# Changes to an antibody Fv and their predicted effects on binding to MJ1213

The target is MJ1213, an uncharacterized protein from Methanocaldococcus jannaschii. The site considered here combines helical surfaces, a short strand and neighbouring loops.

Target sequence: MKDRKILNEILSNTINELNLNDKKANIKIKIKPLKRKIASISLTNKTIYINKNILPYLSDEEIRFILAHELLHLKYGKYHINEFEEELLFLFPNKEAILINLINKLHQKK

Starting antibody Fv: VH: EVQLVQSGAEVKKPGESLKISCKGSGYTFTDYLIGWVRQMPGKGLEWMGIIFPDNGETRYSPSFQGQVTISADKSITTAYLQWSSLKASDTAMYYCARDEPSGPYGFDHWGQGTLVTVSS VL: DIVMTQTPLSSPVTLGQPASISCRSSQSIESFLDPTNLYWLQQRPGQPPRLLIYEVSKRASGVPDRFSGSGAGTDFTLKISRVEAEDVGVYYCMQMLSLPITFGGGTKVEIK

This is the structural model for those sequences.
């Protein structure tokens, strides 16, 4: 079971990797049930929502990937522009394998 | 109050150049993308492209890439759409709209439109 | 490119009766990691488009509660619970998940 301390550590490290330290105090994580989603972001509230029902089955690398993906939206906005995709691929050269594993976990746990 | 005010209607001949404008006011211009949308007479909406005025970065629809130029002058809070050589098929209403990249609203404010008529 | 297909093309409605507009995307615009960037626009005769609904179901500022949006995956719906004279116009769905931004073909709501 991942606890809040581990999530906050991964968040802090990922903020540093993305050079977002000037925004760190404004970024929140909330854990709640989500329908058909592993995670989501509110750009207005600067809040990352993580699916309560899937979180226990996520590895630390998968959590790091999810947080990096959502933080890139805070960095570049809602669009998957070239800079977004390039930075994500640089941090996660294996992103396609990670995405497949996440999709399988979502379908297995609903 | 947020406003996007577009330049007035244009009547042109094929082969002429044209630059139309969209002036933003009542908000921080450089925080928003400006998108351009075409509406041909009696037809639907077509996205032409976007610009982020702070750094001048643009993205074009494939249908409009190389056909128009989108630009901005942030010192006068104005975005532009321009043609080097107009065609009769460019006859349409052209809208600008703003979008906050970090916000959820999409195109939340639209200009009044600029009618461009191209005929011989 | 994500193609957005609206039905019906025209929706003549008696005043006070409901209207329902369907929008289908050529691929899922629902993401496991992103908000669903599906929007509805209203264009009254002779006017620019106006934002009506964002994130599938959230009403923009000043939009009456007779307008509601719903849907998931590839299938989305705009409903007007009781059509008023001021609701006459063309309604467009729009996706902003990926570039190019794309619109549905439009649905004309008119009073019969």
């Amino acid at each position: 079971m991942k606890d809040r301390k581990i999530l906050n550590e991964i968040l802090s490290n990922t903020i540093n990797e993305l050079n977002l330290n000037d925004k760190k105090a404004n970024i929140k994580i909330k854990i709640k049930p989500l329908k058909r989603k592993i995670a989501s972001i509110s750009l207005t509230n600067k809040t990352i929502y993580i699916n309560k029902n899937i979180l226990p089955y996520l590895s630390d690398e998968e959590i790091r990937f999810i947080l990096a993906h959502e933080l890139l939206h805070l960095k570049y906005g809602k669009y998957h522009i070239n800079e977004f995709e390039e930075e994500l691929l640089f941090l996660f050269p294996n992103k396609e394998a990670i995405l497949i594993n996440l999709i399988n976990k979502l379908h297995q746990k609903k | 109050e947020v406003q996007l005010v577009q330049s007035g209607a244009e009547v042109k001949k094929p082969g002429e150049s044209l630059k139309i404008s969209c002036k933003g006011s009542g908000y921080t211009f450089t925080d928003y993308l400006i998108g351009w949308v075409r509406q041909m007479p009696g037809k639907g909406l077509e996205w032409m492209g976007i610009i982020f005025p702070d750094n001048g970065e643009t993205r074009y629809s494939p249908s409009f890439q190389g056909q128009v130029t989108i630009s901005a002058d942030k010192s006068i809070t104005t975005a532009y759409l321009q043609w080097s050589s107009l065609k009769a098929s460019d006859t349409a209403m052209y809208y600008c709209a703003r979008d906050e990249p970090s916000g959820p609203y999409g195109f939340d404010h639209w200009g009044q439109g600029t009618l461009v008529t191209v005929s011989s | 490119d994500i193609v957005m297909t609206q039905t019906p093309l025209s929706s003549p409605v008696t005043l006070g009766q409901p209207a329902s507009i369907s929008c289908r995307s050529s691929q899922s615009i629902e993401s496991f990691l992103d908000p669903t960037n599906l929007y509805w626009l209203q264009q009254r005769p002779g006017q620019p488009p106006r934002l009506l609904i964002y994130e599938v179901s959230k009403r923009a500022s000043g939009v009456p509660d007779r307008f509601s949006g719903s849907g998931a995956g590839t299938d989305f719906t705009l409903k007007i619970s009781r059509v008023e004279a001021e609701d006459v116009g063309v309604y467009y769905c729009m996706q902003m998940l990926s570039l190019p931004i794309t619109f549905g073909g439009g649905t004309k709501v008119e009073i019969k």

All structures are predictions, and every binding outcome is computed from them rather than measured. Numbering runs sequentially along each chain and follows no antibody scheme. Antibody residues are marked heavy or light, and the binding loops are CDR-H1 to H3 and CDR-L1 to L3. Each design is made from the best design so far and compared with it.

## Design 1: heavy G103D/light D34Y/light Y39E

The starting antibody has no reliable placement on the target, so heavy Gly103 in CDR-H3 and light Asp34 and Tyr39 in CDR-L1 have no assignable contacts. Changing them to aspartate, tyrosine and glutamate, respectively, is expected to reduce affinity. The placement remains uncertain, and contacts cannot explain the result.

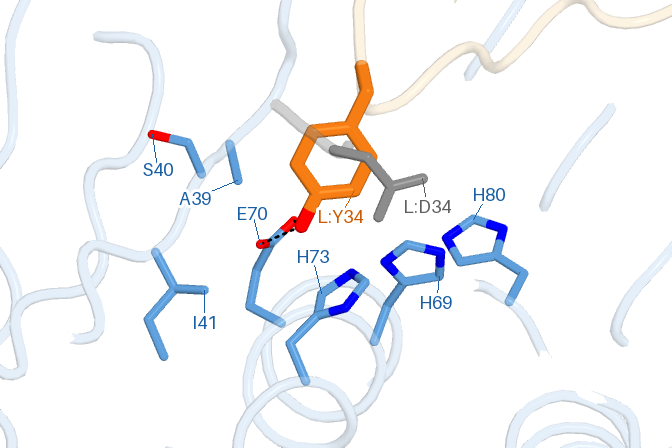
Light D34Y near target His69, Glu70, His73 and His80, with the old side chain in gray, the new one in orange and target residues in blue. The close-ups each come from a single predicted structure, whose polar contacts are dashed; the text follows the consensus of the predictions, so the two can differ.

## Design 2: heavy D99H/light S31P/light N37P

Histidine replaces heavy Asp99 in CDR-H3, and prolines replace light Ser31 and Asn37 in CDR-L1, all without known partners. The design comes out behind in the prediction and still has no dependable binding geometry. Removing a charge or constraining the loop could matter, but the effects cannot be separated. The starting antibody is retained.

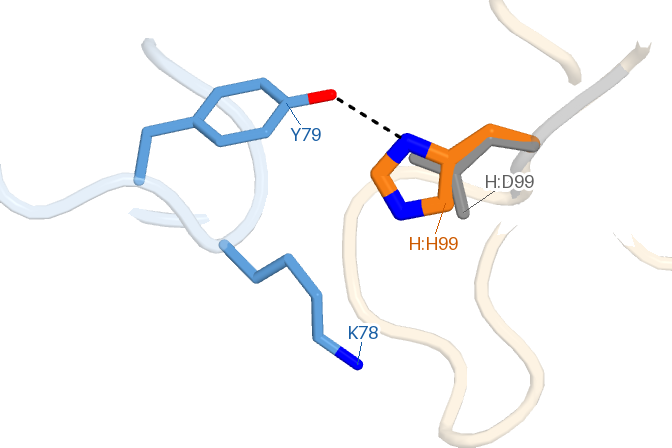
Heavy D99H with target Lys78 and Tyr79, the old binder overlaid on the new pose.

## Design 3: heavy L33Y

Heavy Leu33 in CDR-H1, which has no defined contacts, becomes tyrosine. Predicted affinity increases greatly, and the antibody now takes a defined position. The tyrosine lies against target Lys78 and Tyr79 and hydrogen-bonds to the Lys78 backbone. A broad ring with a polar tip probably helps seat the antibody on this loop, which offers both nonpolar surface and backbone partners. This becomes the best design so far.

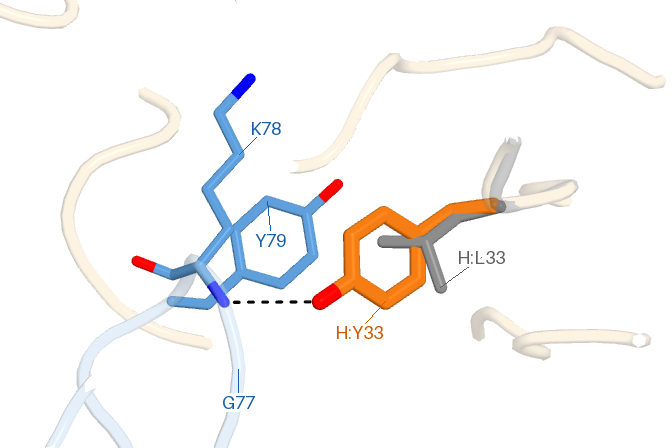
Heavy L33Y with target Gly77, Lys78 and Tyr79, the old binder overlaid on the new pose.

## Design 4: heavy Y33V/heavy G103Q/light L97Y

Valine replaces the newly introduced heavy Tyr33. Heavy Gly103, whose backbone bonds to target Lys78, becomes glutamine, and light Leu97 in CDR-L3, which contacts target His80, becomes tyrosine. Predicted affinity is about the same, and the changes are not kept.

The valine touches only target Tyr79, while the glutamine adds a hydrogen bond to target Thr44 and light Tyr97 stays against target His80. Heavy Phe52 also meets target Tyr79. Tyrosine at heavy 33 is thus replaceable in this combination, perhaps because new contacts offset its loss.

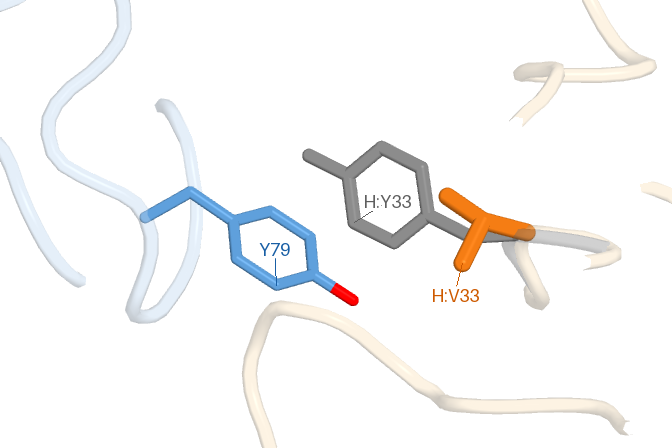
Heavy Y33V with target Tyr79, the old binder overlaid on the new pose.

## Design 5: light L97A

Light Leu97 rests against target His80 and shares a backbone-to-backbone hydrogen bond with it. Shortening it to alanine leaves predicted affinity essentially unchanged. The packing disappears but the hydrogen bond survives, suggesting that the main chain matters more here than the side chain. Design 3 remains the best design so far.

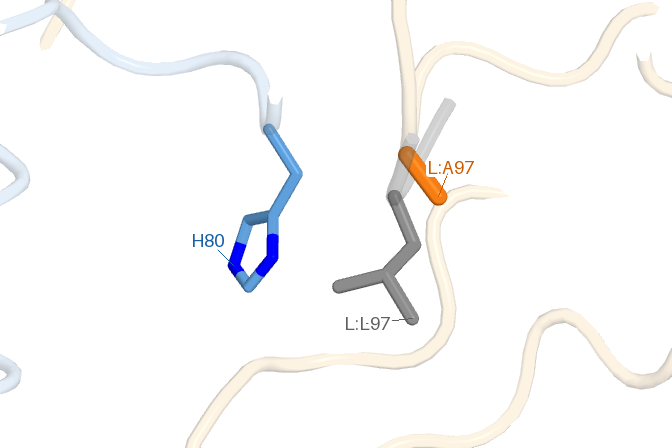
Light L97A beside target His80.

## Design 6: heavy S102G

Heavy Ser102 in CDR-H3, which hydrogen-bonds to the backbone of target Leu43, becomes glycine. The change is expected to reduce affinity slightly. Glycine only grazes target Ser42, Leu43 and Thr44. Losing the hydroxyl is a plausible cost, perhaps softened by new contacts that include a salt bridge between light Glu30 and target Arg36.

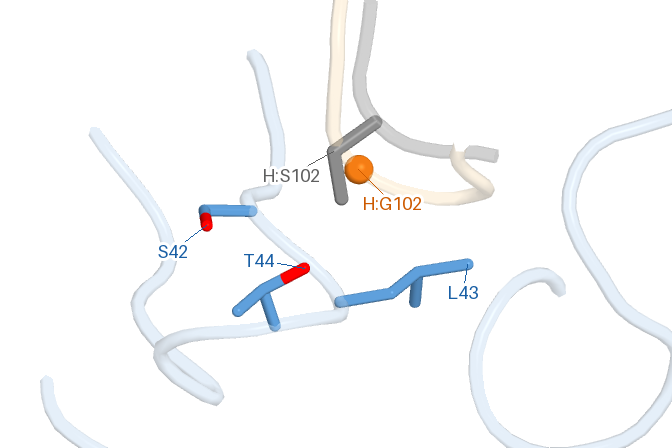
Heavy S102G beside target Ser42, Leu43 and Thr44.

## Design 7: heavy I50M

Methionine replaces heavy Ile50, a CDR-H2 residue lying against target Tyr79. Predicted affinity decreases. Methionine still reaches that ring, and the heavy chain gains contacts with target Leu43 and Thr44. However, heavy Gly103 loses its bond to target Lys78, and CDR-L1 loses contact with target Phe65 and Leu106. The longer, more flexible side chain may disturb the fit of the other loops.

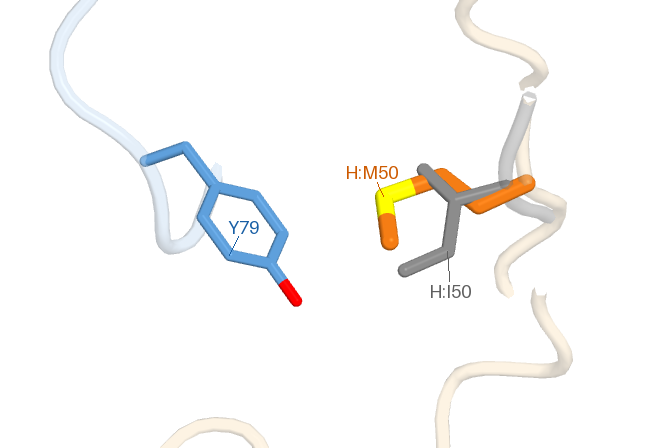
Heavy I50M with target Tyr79, the old binder overlaid on the new pose.

## Design 8: light L33Q

Light Leu33 in CDR-L1 sits among target Ile38, Phe65, Ile66 and His69. With glutamine in its place, the design comes out behind in the prediction. The glutamine lies along target Lys37 and hydrogen-bonds to target Glu70 and the backbone of Ile38 and Ala39, while light Phe32 leaves target Ile103 and Leu106. The new polar bonds apparently do not repay the loss of leucine from a largely hydrophobic patch.

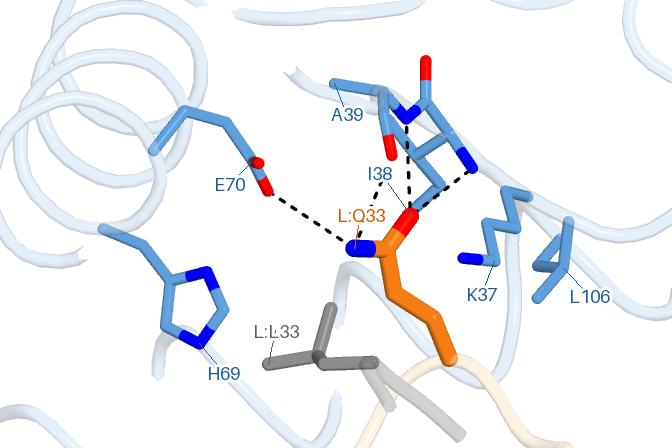
Light L33Q with target Lys37, Ile38, Ala39 and Glu70, the old binder overlaid on the new pose.

## Design 9: heavy R59H/light F32Y/light D34S

Heavy Arg59 in CDR-H2, in faint contact with target Ile81, becomes histidine. In CDR-L1, tyrosine replaces light Phe32, which covers target Ile38, Leu99, Leu102, Ile103 and Leu106. Serine replaces light Asp34, which hydrogen-bonds to target His69, His73 and His80. The prediction is about level with design 3, which is retained.

The histidine makes no lasting contact, and the tyrosine keeps part of the hydrophobic packing. The serine gives up the target histidines and bonds through its backbone to target Lys37. A salt bridge from light Glu30 to target Arg36 may help balance the losses.

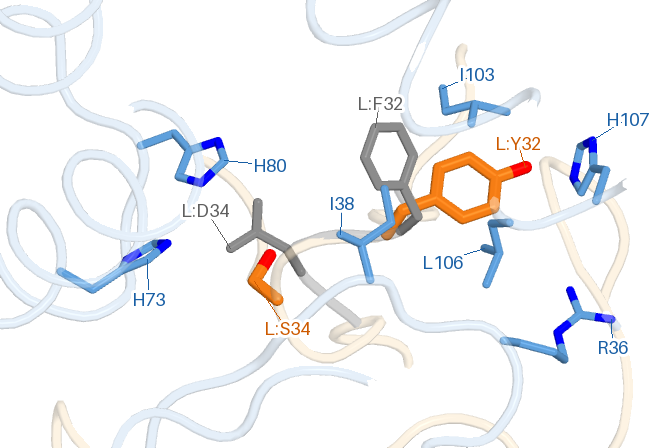
Light F32Y/D34S with target Ile38, His73, His80, Ile103 and Leu106.

## Design 10: heavy P101W/heavy S102N/light E30D

In CDR-H3, heavy Pro101, which skims target Leu43 and Lys78, becomes tryptophan, and heavy Ser102, bonded to the target Leu43 backbone, becomes asparagine. Light Glu30 in CDR-L1, with no regular partner, becomes aspartate. Together the changes are expected to reduce affinity.

The tryptophan spreads over target Leu43 and Leu74 through Gly77, but the asparagine lacks serine's hydrogen bond and the aspartate stays unengaged. Heavy Tyr33 and Glu100 also lose their bonds to target Lys78. These losses may outweigh the added packing, although no single change can be blamed.

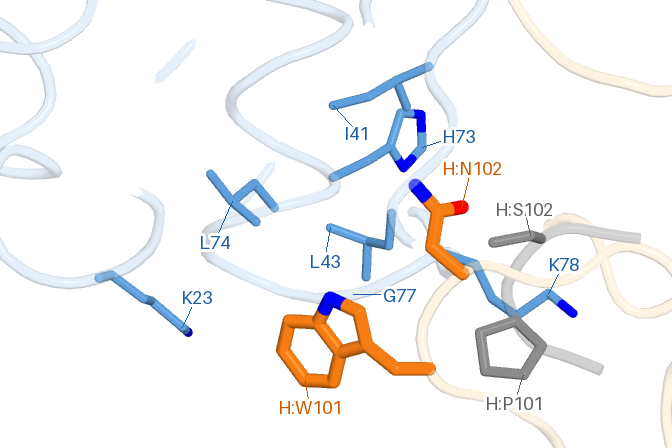
Heavy P101W/S102N with target Leu43, Leu74, Gly77 and Lys78.

## Design 11: light F32R

Light Phe32, which shares a backbone hydrogen bond with target Ile38 and covers the nearby hydrophobic helix face, becomes arginine. Predicted affinity hardly moves. The arginine retains contact only with target Leu106, so the aromatic packing seems to contribute less than its extent suggests. The change is not carried forward.

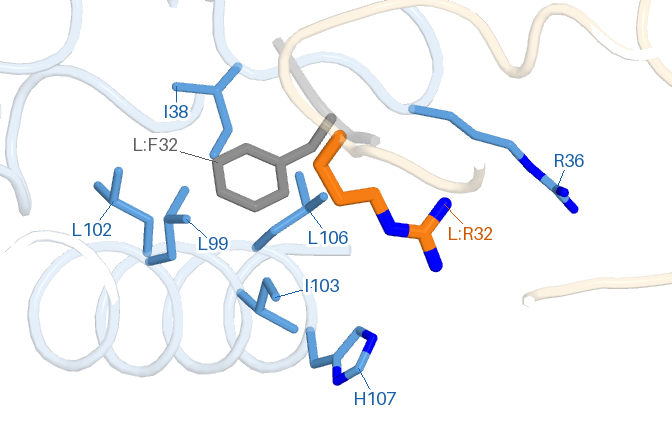
Light F32R with target Ile38, Leu99, Leu102, Ile103 and Leu106.

## Design 12: heavy D99N

Heavy Asp99 lies against target Lys78, forms a salt bridge with it and hydrogen-bonds to target Tyr79. Asparagine keeps nearly the same shape without the charge. Predicted affinity decreases sharply, and the antibody can no longer be placed reliably. So large an effect from so small a substitution suggests that pairing a carboxylate with target Lys78 anchors the interface.

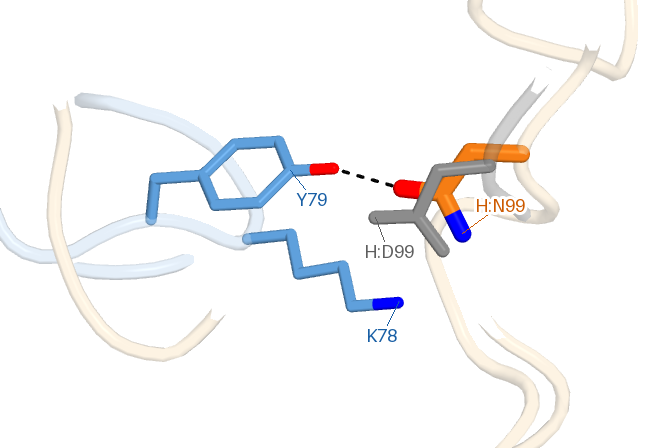
Heavy D99N with target Lys78 and Tyr79.

## Design 13: heavy S102H

Histidine replaces heavy Ser102, the hydrogen-bond partner of the target Leu43 backbone. This design falls behind in the prediction. The ring touches target Leu43 without making that bond, and heavy Tyr33 and Asp99 lose their packing against target Lys78. Histidine costs more than glycine does, possibly because its bulk also unsettles the neighbouring contacts.

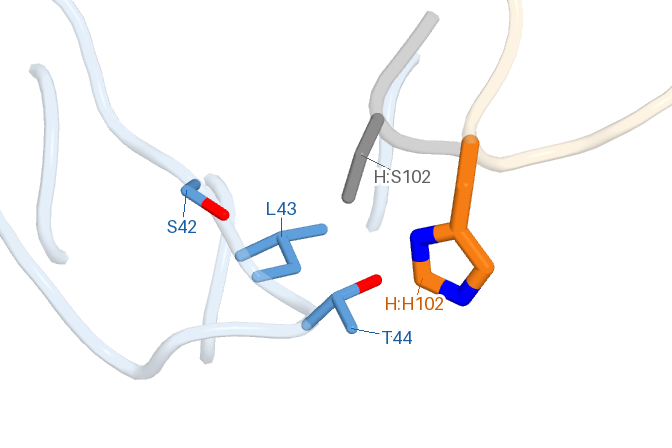
Heavy S102H beside target Ser42, Leu43 and Thr44.

## Design 14: heavy P101N/light F32V/light L97G

Asparagine replaces heavy Pro101, at the fringe of target Leu43 and Lys78. Valine replaces light Phe32 on target Ile38 and the hydrophobic helix face, and glycine replaces light Leu97 beside target His80. The combination is expected to enhance affinity and becomes the best design so far.

The asparagine makes only glancing contacts, the valine touches target Ile38, Ile103 and Leu106, and the glycine preserves the backbone bond to target His80. Light Asp34 gains packing against that histidine, while light Ile101 leaves target Tyr79. These contacts do not clearly explain the gain, which belongs to the changes as a set.

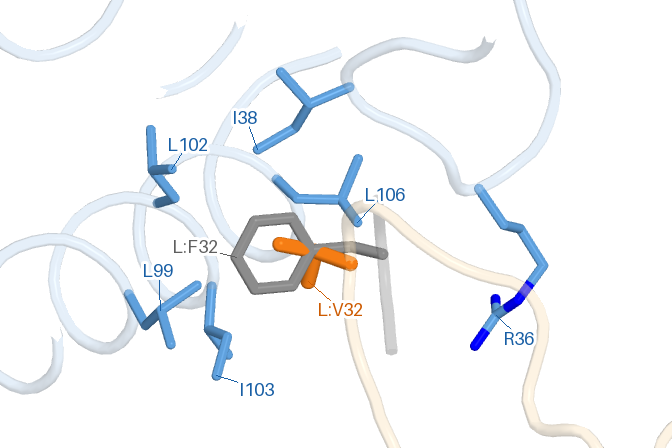
Light F32V with target Ile38, Leu99, Ile103 and Leu106.

## Design 15: heavy D99E/light M96Y/light S98Q

Heavy Asp99, the partner of target Lys78 and Tyr79, is lengthened to glutamate. In CDR-L3, light Met96 and Ser98, which brush target Tyr79 and His80 respectively, become tyrosine and glutamine. Predicted affinity decreases relative to design 14.

The glutamate keeps the salt bridge and hydrogen bond, the tyrosine engages target Lys78 and Tyr79, and the glutamine finds no stable partner. The antibody shifts, however, and heavy Tyr33 and Glu100 lose contacts with target Lys78. Added bulk around this loop may be responsible, though the glutamate's own effect is not isolated.

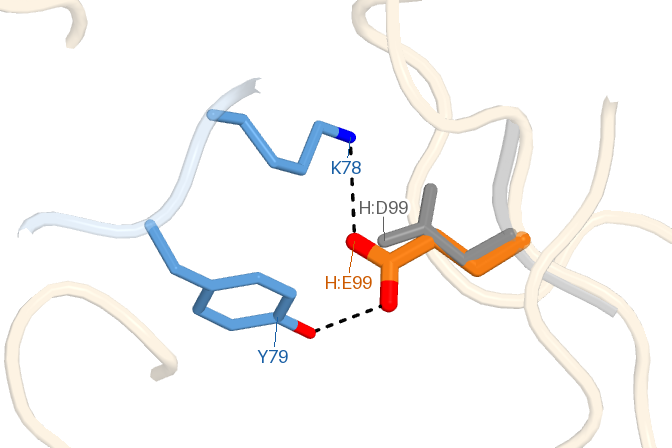
Heavy D99E with target Lys78 and Tyr79, the old binder overlaid on the new pose.

## Design 16: heavy E100Q

Heavy Glu100 in CDR-H3, which bonds to target Lys78 through its backbone, becomes glutamine. No appreciable change in affinity is predicted. The backbone bond persists, although CDR-L1 loses some packing against target Ile38 and Ile66. Unlike the charge on heavy Asp99, this one appears dispensable. Design 14 is retained.

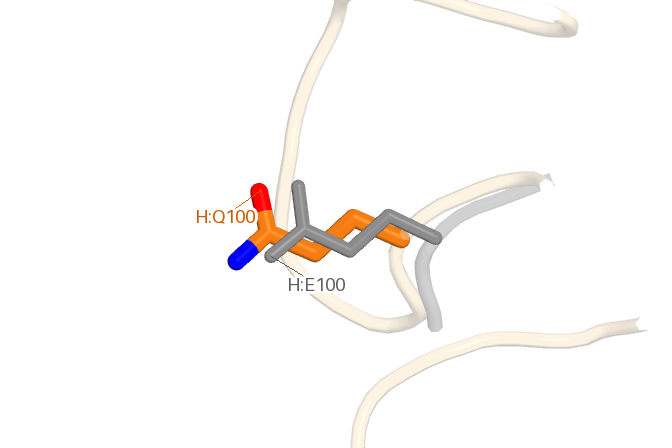
Heavy E100Q, with no target residue close enough to be drawn.

## Design 17: heavy D99W

Tryptophan replaces heavy Asp99, which pairs with target Lys78 and hydrogen-bonds to target Tyr79. The design comes out far behind in the prediction, with no trustworthy placement from which to read contacts. As with asparagine, the missing carboxylate is the likely cause, and the large ring may add crowding.

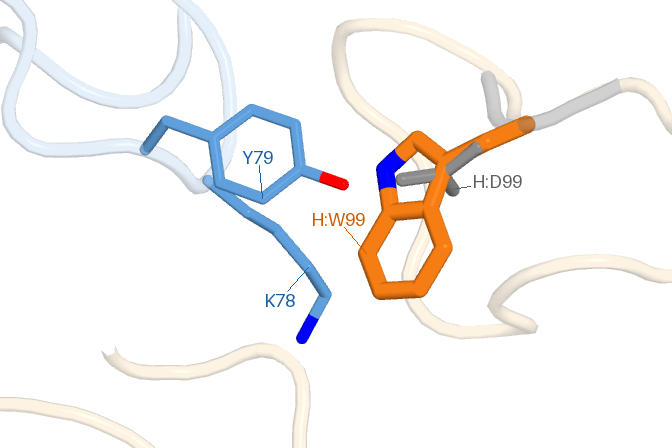
Heavy D99W with target Lys78 and Tyr79, the old binder overlaid on the new pose.

## Design 18: light P35Y

Light Pro35 in CDR-L1, which only just reaches target Lys37, becomes tyrosine. Predicted affinity increases, and the change is kept. The tyrosine rests against that lysine, whose long aliphatic stem suits an aromatic partner. Heavy Phe52 gains contact with target Leu43 and Thr44, and heavy Arg59 bonds to the backbone of target Tyr76, while light Val32 and Leu33 give up some packing. The benefit may come from both the ring contact and this wider adjustment.

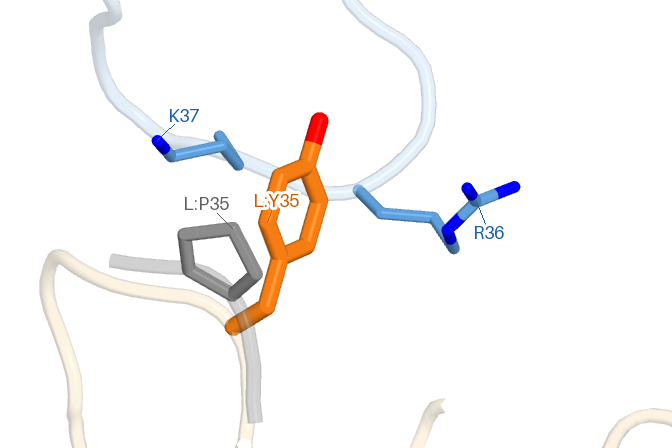
Light P35Y beside target Arg36 and Lys37.

## Combined changes: heavy L33Y/P101N and light F32V/P35Y/L97G

Design 18 is the best overall, accumulating the changes from designs 3, 14 and 18. It comes out far ahead of the starting antibody in the prediction, although confidence in its modelled interface is only moderate.

Final sequence: VH: EVQLVQSGAEVKKPGESLKISCKGSGYTFTDYYIGWVRQMPGKGLEWMGIIFPDNGETRYSPSFQGQVTISADKSITTAYLQWSSLKASDTAMYYCARDENSGPYGFDHWGQGTLVTVSS VL: DIVMTQTPLSSPVTLGQPASISCRSSQSIESVLDYTNLYWLQQRPGQPPRLLIYEVSKRASGVPDRFSGSGAGTDFTLKISRVEAEDVGVYYCMQMGSLPITFGGGTKVEIK

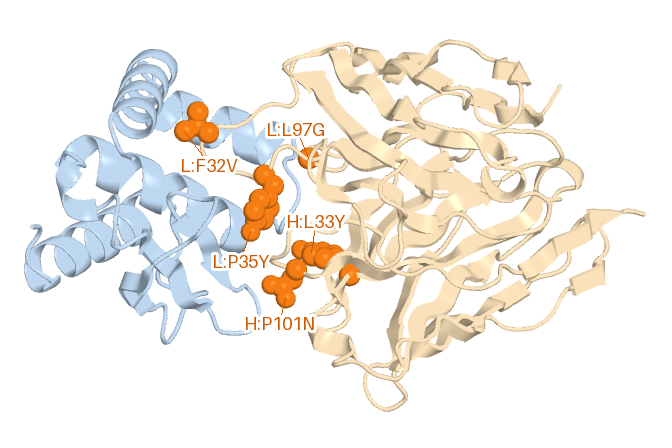
The whole final complex, with the target in pale blue, the antibody in pale orange and side chains that differ from the start as orange spheres.

## What MJ1213 wants from a binder

The predictions favor an interface centred on the target loop containing Lys78, Tyr79 and His80. The clearest preference is for aspartate at heavy 99, paired with target Lys78 and Tyr79. Tyrosine at heavy 33 meets the same residues and is strongly favored over leucine, though valine is tolerated alongside other changes. Isoleucine is preferred to methionine at heavy 50. Light 97 and heavy 100 appear to hold this loop through their backbones and accept other side chains.

On the neighbouring surface, the predictions favor hydrophobic leucine at light 33, against target Ile38, Phe65 and His69, and tyrosine at light 35, against target Lys37. Light 32 is permissive, and light Asp34 can be replaced in at least one combination despite its bonds to the target histidines. Small, polar serine is the preferred residue among those tried at heavy 102, although in the final model the bond to the target Leu43 backbone comes from heavy Asn101.

The predictions disfavor removing the charge at heavy 99, placing a polar residue at light 33 and enlarging heavy 102. They also caution against gaining contacts at the expense of those around target Lys78, a trade that accompanies lower predicted affinity in several designs.